The target was a TonB C-terminal domain-containing protein from Oxalobacteraceae.

Target sequence: MERTPPRTPAAIQLAANIDAYKSLAAQQIMAANGAYTFNGRLPPLLPAIVVLDLSVGPDGELKSVRVHRSRDSEASAAALAAVRRVQELFPPAAHLMHRHARTFDFSETFLFNEQYRFQLRTLSGPQ

Starting minibinder sequence: MESEEEFVRENAEEFIRLWQEIFALIEESKDEAEKQRLLDIIFNSEDYRELFRELKRFLRRLKQ

In silico complex, binder last:
Amino acid sequence: MERTPPRTPAAIQLAANIDAYKSLAAQQIMAANGAYTFNGRLPPLLPAIVVLDLSVGPDGELKSVRVHRSRDSEASAAALAAVRRVQELFPPAAHLMHRHARTFDFSETFLFNEQYRFQLRTLSGPQ
Amino acid sequence: MESEEEFVRENAEEFIRLWQEIFALIEESKDEAEKQRLLDIIFNSEDYRELFRELKRFLRRLKQ
Repeated sequence: MERTPPRTPAAIQLAANIDAYKSLAAQQIMAANGAYTFNGRLPPLLPAIVVLDLSVGPDGELKSVRVHRSRDSEASAAALAAVRRVQELFPPAAHLMHRHARTFDFSETFLFNEQYRFQLRTLSGPQ
Repeated sequence: MESEEEFVRENAEEFIRLWQEIFALIEESKDEAEKQRLLDIIFNSEDYRELFRELKRFLRRLKQ
């Protein structure tokens, strides 16, 4: 079993803007949840959609994760668990934060298929 | 009448494009009220026929 800590991605994790930040954070969530995700095109039927609000500290420590919108309690629990499975820090956020802000706040939307595996809206871009 | 699943499958490619357009628009929009209206459509529509109709209407209004 590999005993070294996970390597940081490609040298720099400083996101240039909010969209880049959300993309990096979404990639971390996906990486922590391989058994719970699906690949490929977004299906036309999405039985559950869950919007989460996340708050991280300047160094990327997850401070809170909350359900903003959902109609499906099991999907809500799965989305919260998926975020909490991320064991490393989220990307550094200090450079994106207003002076004196305590957290960097952003949202992510979980899109569940019929097998209740998910994609993240941030990574389900246009085809 | 067709089941909701049959309706979605008969319109699958349009639904896929619709989802992609809606989510891209949320990412680009600076208008939080418009984002909230979109979320209301998604979370309050009674079925996929209503959802399909309301999302198409929403996009048409924004593209004017």

All structures and binding outcomes described here were computed, not measured.

## Design 1: position 3

Ser3 to Thr, when placed in the starting binder (the initial template), seemed inconsequential for predicted binding. Neither side chain made lasting contact with the target from this loop near the N-terminus, and Ser3 was retained.

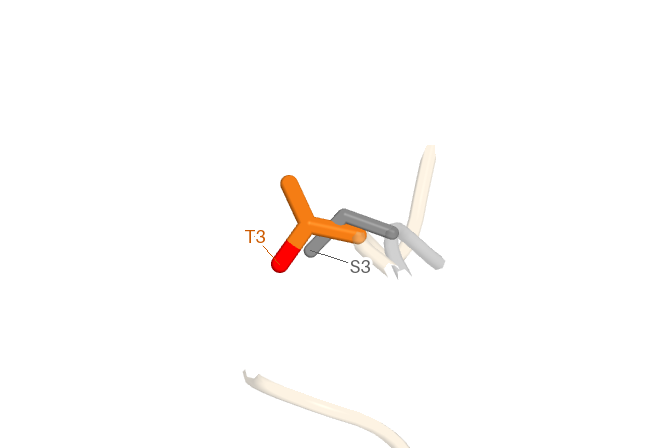
Ser3 to Thr, with no target residue near enough to draw; close-ups show the old side chain in gray, the new one in orange and target residues in blue. Throughout, dashed lines are the polar contacts of just the one model drawn; the discussion ignores those that don't recur across predictions.

## Design 2: position 9

With Arg9 to Asn, the binder was predicted to perform like the template. Neither residue engaged the target steadily from helix 1, which probably explained why the positive charge was dispensable. The template was unchanged.

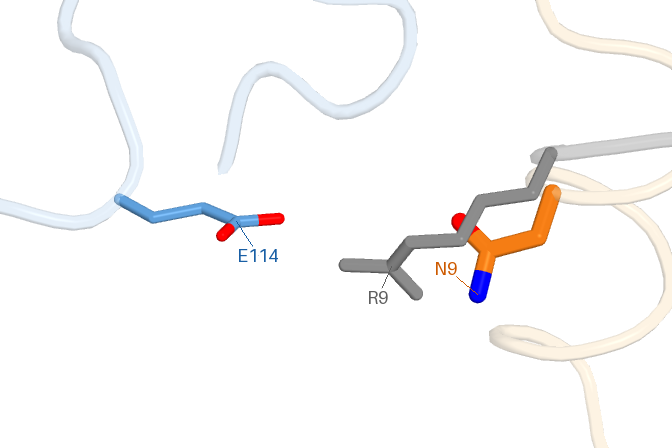
Arg9 to Asn, with the target's Glu114.

## Design 3: position 43

The bottom line on Phe43 to Asp was poorer predicted binding. Phe43, in helix 3, had rested against the target's Ile49, Val51, Arg69, Ser70 and Arg71, with a backbone hydrogen bond to Arg71. The variant could not be placed reliably. A small carboxylate was presumably a poor substitute for a ring covering nonpolar strand residues, even with arginines nearby. Phe43 stayed.

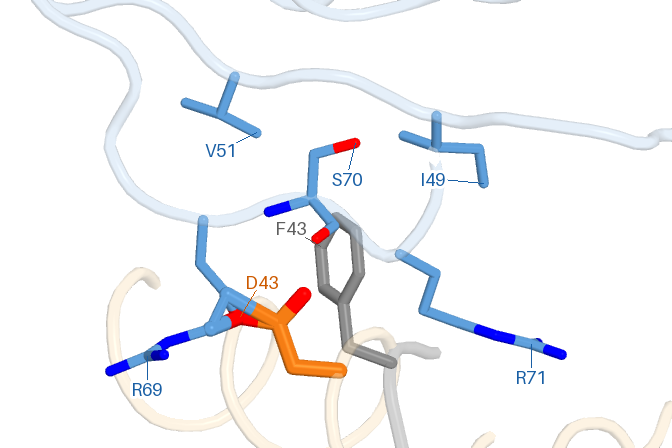
Phe43 to Asp, with the target's Ile49, Val51, Arg69, Ser70 and Arg71.

## Design 4: position 8

Val8 to Ile appeared unfavorable to binding in the prediction and was dropped. Val8, in helix 1, had touched Pro44 and Leu45 in a target loop, whereas the variant's position on the target was uncertain. Isoleucine preserves the branched, nonpolar character of valine, so the extra carbon may have been too much for a close fit.

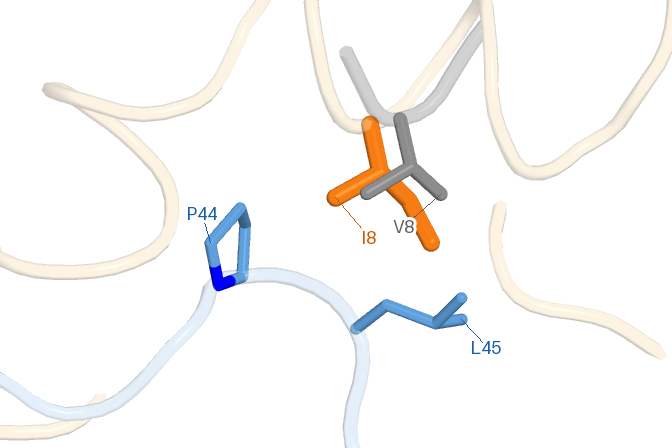
Val8 to Ile, with the target's Pro44 and Leu45.

## Design 5: position 16

Carrying Ile16 to Ala, the binder was predicted to underperform the template. From helix 2, Ile16 had lain against the target's Arg41 and Pro44. No dependable binding arrangement emerged with alanine, whose lone methyl group probably covered too little of this loop. Isoleucine was kept.

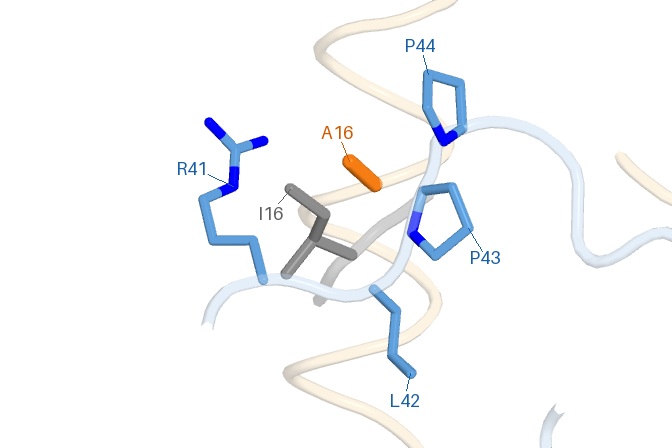
Ile16 to Ala, with the target's Arg41, Leu42, Pro43 and Pro44.

## Design 6: position 8

For Val8 to Gln, the computed verdict was poorer binding. The variant's placement was doubtful, leaving no new contacts to compare with those of valine. Glutamine is longer and polar, while the side chains of the target's Pro44 and Leu45 offer no hydrogen-bonding partner. Together with the isoleucine result, this suggested a preference for a compact side chain, and Val8 remained.

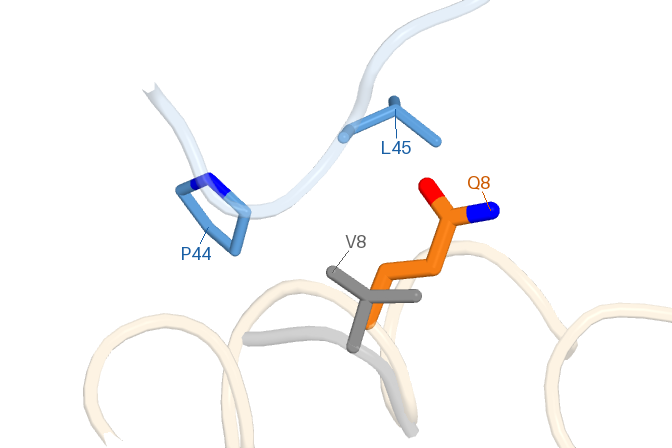
Val8 to Gln, overlaid on the template's pose, with the target's Pro44 and Leu45.

## Design 7: positions 23 and 27

Phe23 to His and Glu27 to Arg, introduced together in helix 2, seemed unfavorable to predicted binding. Phe23 had contacted the target's Leu42, Leu111 and Arg121. Glu27 had formed salt bridges with the target's Lys22 and Arg121, although it also lay near the like-charged Asp19.

The variant had no trustworthy docked structure. Histidine may have been too polar for the leucines, and arginine may have been repelled by the former salt-bridge partners, but the two effects could not be separated. Neither mutation was kept.

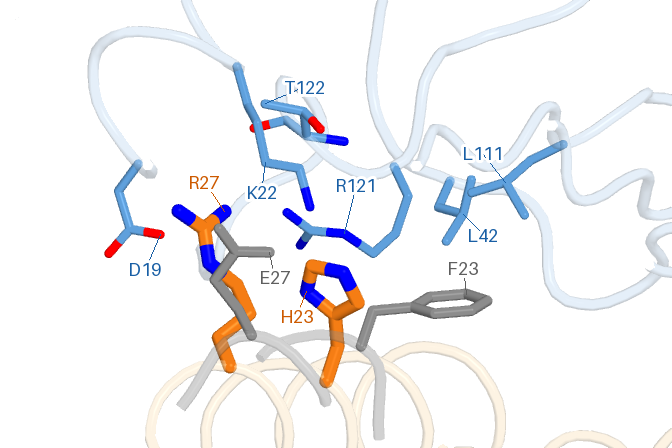
Phe23 to His and Glu27 to Arg, overlaid on the template's pose, with the target's Asp19, Lys22, Leu42, Leu111, Arg121 and Thr122.

## Design 8: positions 15 and 40

With Phe15 to Lys and Asp40 to Asn, the binder was predicted to outperform the template. In helix 2, Phe15 had touched only the target's Pro44, while Lys15 reached both Pro44 and Leu45. Lysine can lay its hydrocarbon stem on such a surface and leave its charge in water. In helix 3, Asn40 replaced a salt bridge to the target's Arg69 with a hydrogen bond.

Elsewhere, the binder's Phe52 gained contact with Leu45, while its Trp19 lost side-chain packing with Pro44 and its Phe23 with Leu42. Neither mutation could be credited alone, and both passed into the new template.

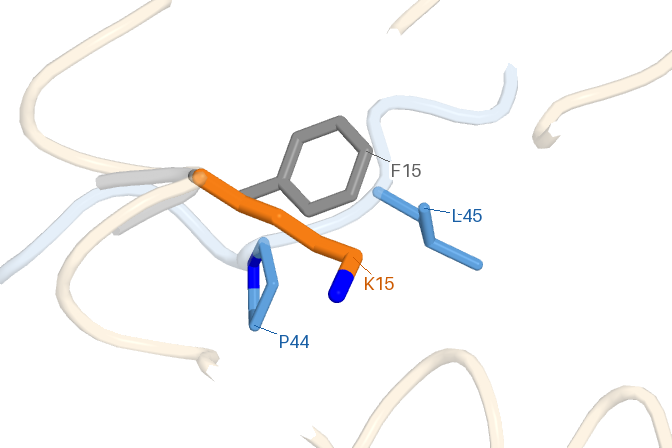
Phe15 to Lys, with the target's Pro44 and Leu45.

## Design 9: positions 15 and 23

The bottom line on Lys15 to Met with Phe23 to Gln was much poorer predicted binding. Lys15 had covered the target's Pro44 and Leu45, and Phe23 had sat against its Leu46, Leu111 and Arg121. The modelling found no convincing placement for the variant, which was discarded. As in design 7, a more polar residue had replaced Phe23, hinting that the ring mattered, though a second mutation clouded both cases.

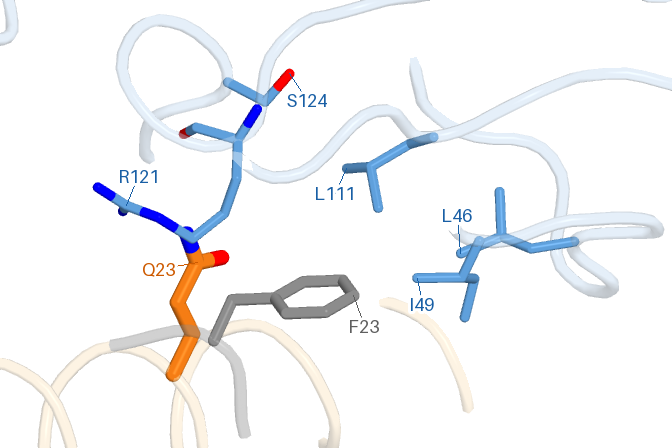
Phe23 to Gln, overlaid on the template's pose, with the target's Leu46, Ile49, Leu111, Arg121 and Ser124.

## Design 10: position 25

Placed in the template, Leu25 to Ala appeared favorable to predicted binding. Neither residue at this helix 2 position held a contact with the target, so the contacts did not explain the gain. An indirect effect on the binder's own helices was possible. This design became the template.

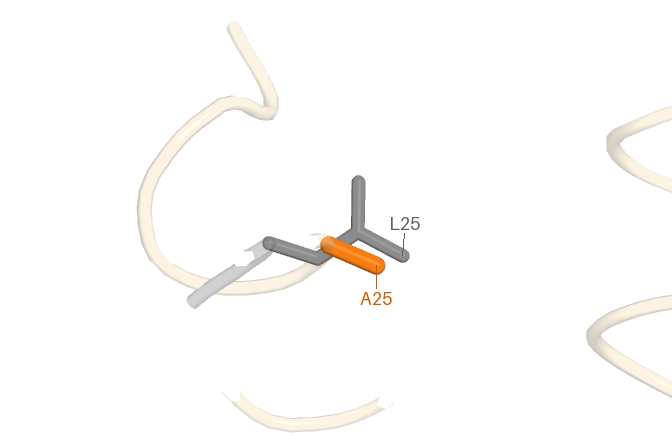
Leu25 to Ala, with no target residue near enough to draw.

## Design 11: positions 7 and 15

A binder bearing Phe7 to Tyr and Lys15 to Leu was predicted to underperform the template. Phe7, in helix 1, had touched the target's Leu45, but tyrosine made no persistent contact. Leu15 kept the target's Pro44 and no longer reached Leu45. Both mutations thus withdrew cover from the same leucine, a plausible reason for the decline, and neither was adopted.

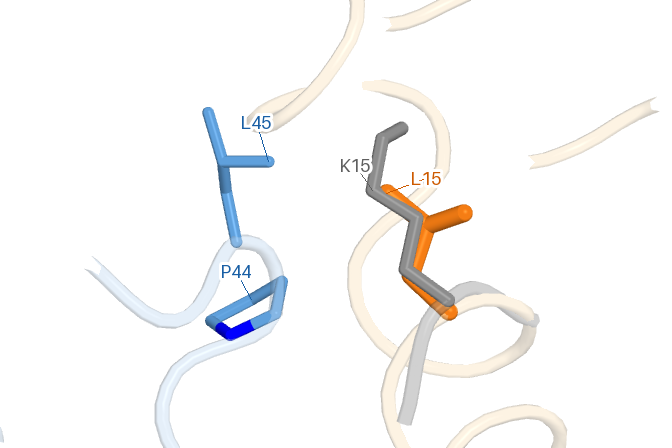
Lys15 to Leu, with the target's Pro44 and Leu45.

## Design 12: position 20

For Gln20 to His, the computed verdict was improved binding. Gln20, in helix 2, had met only the target's Pro126. Histidine lay against Leu42, Ser124, Gly125 and Pro126 and formed a hydrogen bond to the Gly125 backbone. Its flat, polar ring seemed suited to a spot combining nonpolar side chains with exposed backbone.

The binder's Glu27 also regained its salt bridge to the target's Lys22, along with its proximity to the like-charged Asp19. His20 was carried forward.

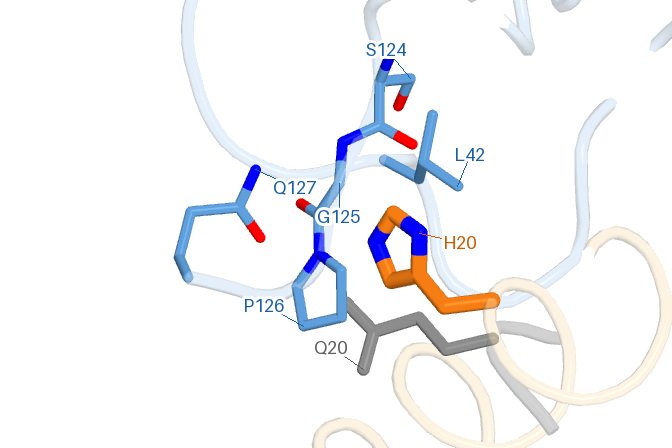
Gln20 to His, with the target's Leu42, Ser124, Gly125, Pro126 and Gln127.

## Design 13: positions 16 and 43

Ile16 to Phe together with Phe43 to Val seemed strongly unfavorable to predicted binding. Ile16 had fitted against the target's Arg41, Leu42 and Pro44, and Phe43 had spanned the patch formed by Ile49, Val51 and Arg69 through Arg71. The variant's binding mode was unresolved. A ring may have crowded the first site, valine may have underfilled the second, or both. The template stood.

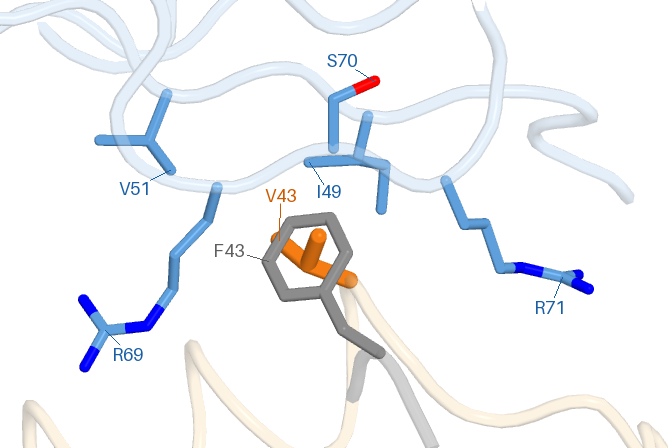
Phe43 to Val, with the target's Ile49, Val51, Arg69, Ser70 and Arg71.

## Design 14: positions 22 and 40

With Ile22 to Ala and Asn40 to Asp, the binder was predicted to outperform the template, and it took over that role. Position 22, in helix 2, had no stable target contact before or after. Asp40 restored the salt bridge to the target's Arg69 in place of a hydrogen bond, and the binder's Tyr48 regained a hydrogen bond to the backbone of the target's Leu46.

Charge pairing was a reasonable explanation, but Ala22 may also have contributed. Since design 8 had improved while losing this same salt bridge, the pairing did not appear essential.

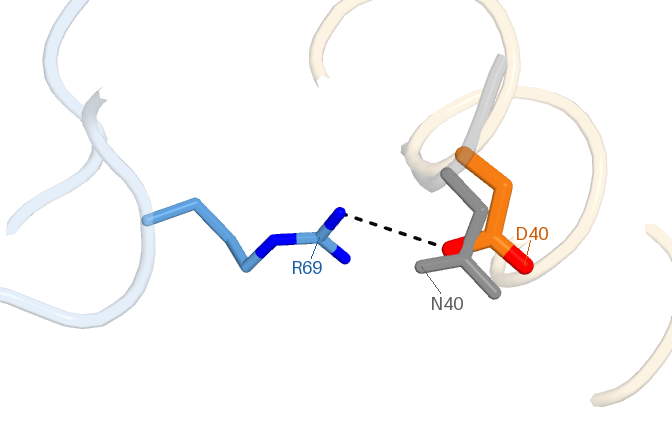
Asn40 to Asp, with the target's Arg69.

## Design 15: positions 16 and 28

The bottom line on Ile16 to Val with Glu28 to Lys was essentially unaffected predicted binding. Valine maintained the contacts of isoleucine with the target's Leu42 and Pro44. Position 28, in helix 2, engaged no target residue consistently with either charge. Neither mutation was taken up.

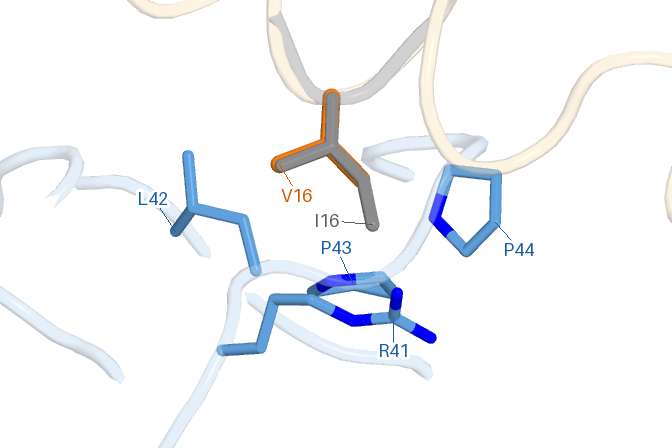
Ile16 to Val, with the target's Arg41, Leu42, Pro43 and Pro44.

## Design 16: positions 4 and 16

Glu4 to Asp, combined with Ile16 to Val, appeared inconsequential for predicted binding. Glu4, in helix 1, had only grazed the target's Leu45, and the shorter aspartate lost that contact. Val16 again met the target's Leu42 and Pro44. The salt bridge from the binder's Glu13 to the target's Arg41 disappeared without evident cost, and the template was retained.

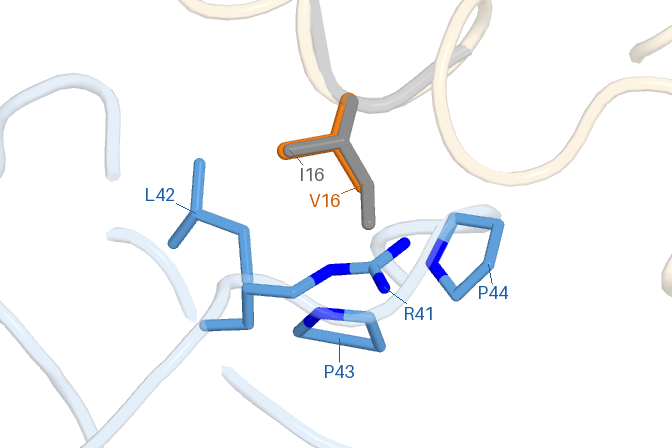
Ile16 to Val, with the target's Arg41 through Pro44.

## Design 17: position 16

With Ile16 to Val alone, the binder was predicted to perform like the template. Contact with the target's Leu42 and Pro44 persisted, while the binder's Glu13 again lost its salt bridge to Arg41. Valine apparently supplied enough nonpolar bulk where alanine, in an earlier template, had not. It offered no advantage, so Ile16 stayed.

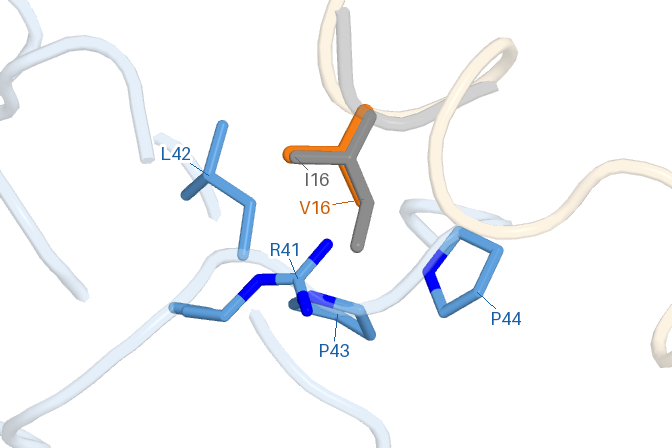
Ile16 to Val, beside the target's Arg41, Leu42, Pro43 and Pro44.

## Design 18: position 16

For Ile16 to His, the computed verdict was much poorer binding. Histidine touched the target's Arg41 and Leu42 and made hydrogen bonds to Arg41 and the Leu42 backbone. However, it gave up the contact of isoleucine with Pro44, and the binder's Lys15 lost the target's Leu45. The added hydrogen bonds apparently could not compensate for the lost nonpolar fit, and the mutation was rejected.

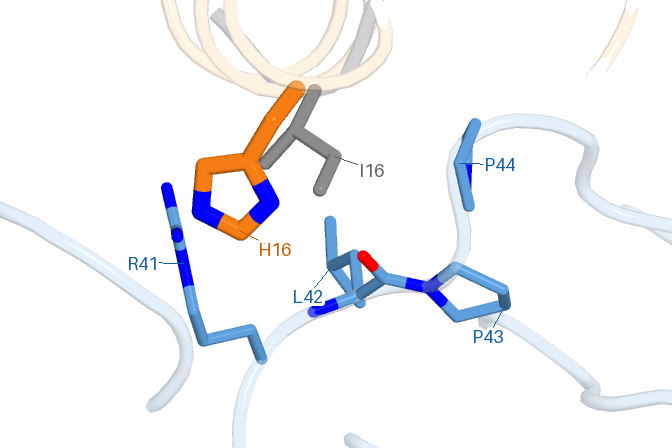
Ile16 to His, with the target's Arg41, Leu42, Pro43 and Pro44.

## The final template and the target's preferences

Design 14 was the best overall, with a confidently modelled interface and far better predicted binding than the starting binder. It carried Phe15 to Lys, Gln20 to His, Ile22 to Ala and Leu25 to Ala, position 40 having returned to aspartate.

Final sequence: MESEEEFVRENAEEKIRLWHEAFAAIEESKDEAEKQRLLDIIFNSEDYRELFRELKRFLRRLKQ

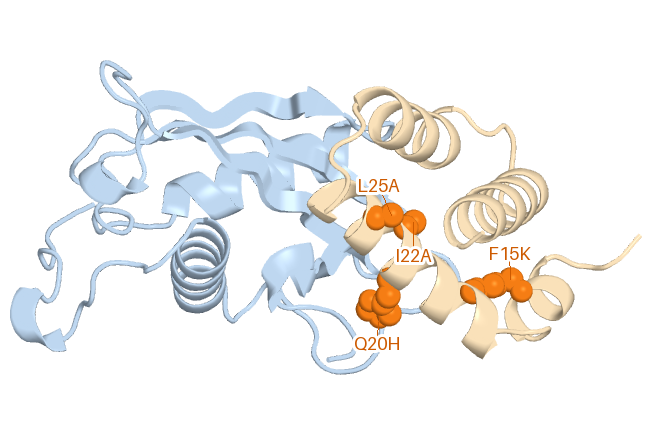
The final complex, with the target in pale blue, the binder in pale orange and side chains that differ from the start as orange spheres.

The predictions favored close nonpolar cover of the target loop from Leu42 to Leu46. On the binder, this meant a compact valine at position 8, isoleucine or valine at 16, and lysine at 15, whose stem reached both Pro44 and Leu45. Ala12, Trp19, Tyr48 and Phe52 completed the cover, with Trp19 and Tyr48 also hydrogen-bonding to the loop's backbone, though none of these four was varied.

Beyond that loop, the predictions favored phenylalanine at binder position 43, over the target's Ile49 and Val51, and histidine at 20, beside its Ser124 to Pro126. Phenylalanine at 23, against the target's Leu46, Ile49, Leu111 and Arg121, also seemed worth keeping, although it was changed only in paired mutations. Acidic residues at 27 and 40 complemented the target's Lys22, Arg121 and Arg69, but their separate value was not established. Away from the interface, alanine was favored at 25 and at least tolerated at 22.

The changes the predictions argued against were larger side chains at binder position 8, alanine or histidine at 16, and aspartate at 43. On the weaker evidence of paired mutations, they also disfavored polar residues at 23, a positive charge at 27, phenylalanine at 16, valine at 43, and changes at 7 and 15 that uncovered the target's Leu45.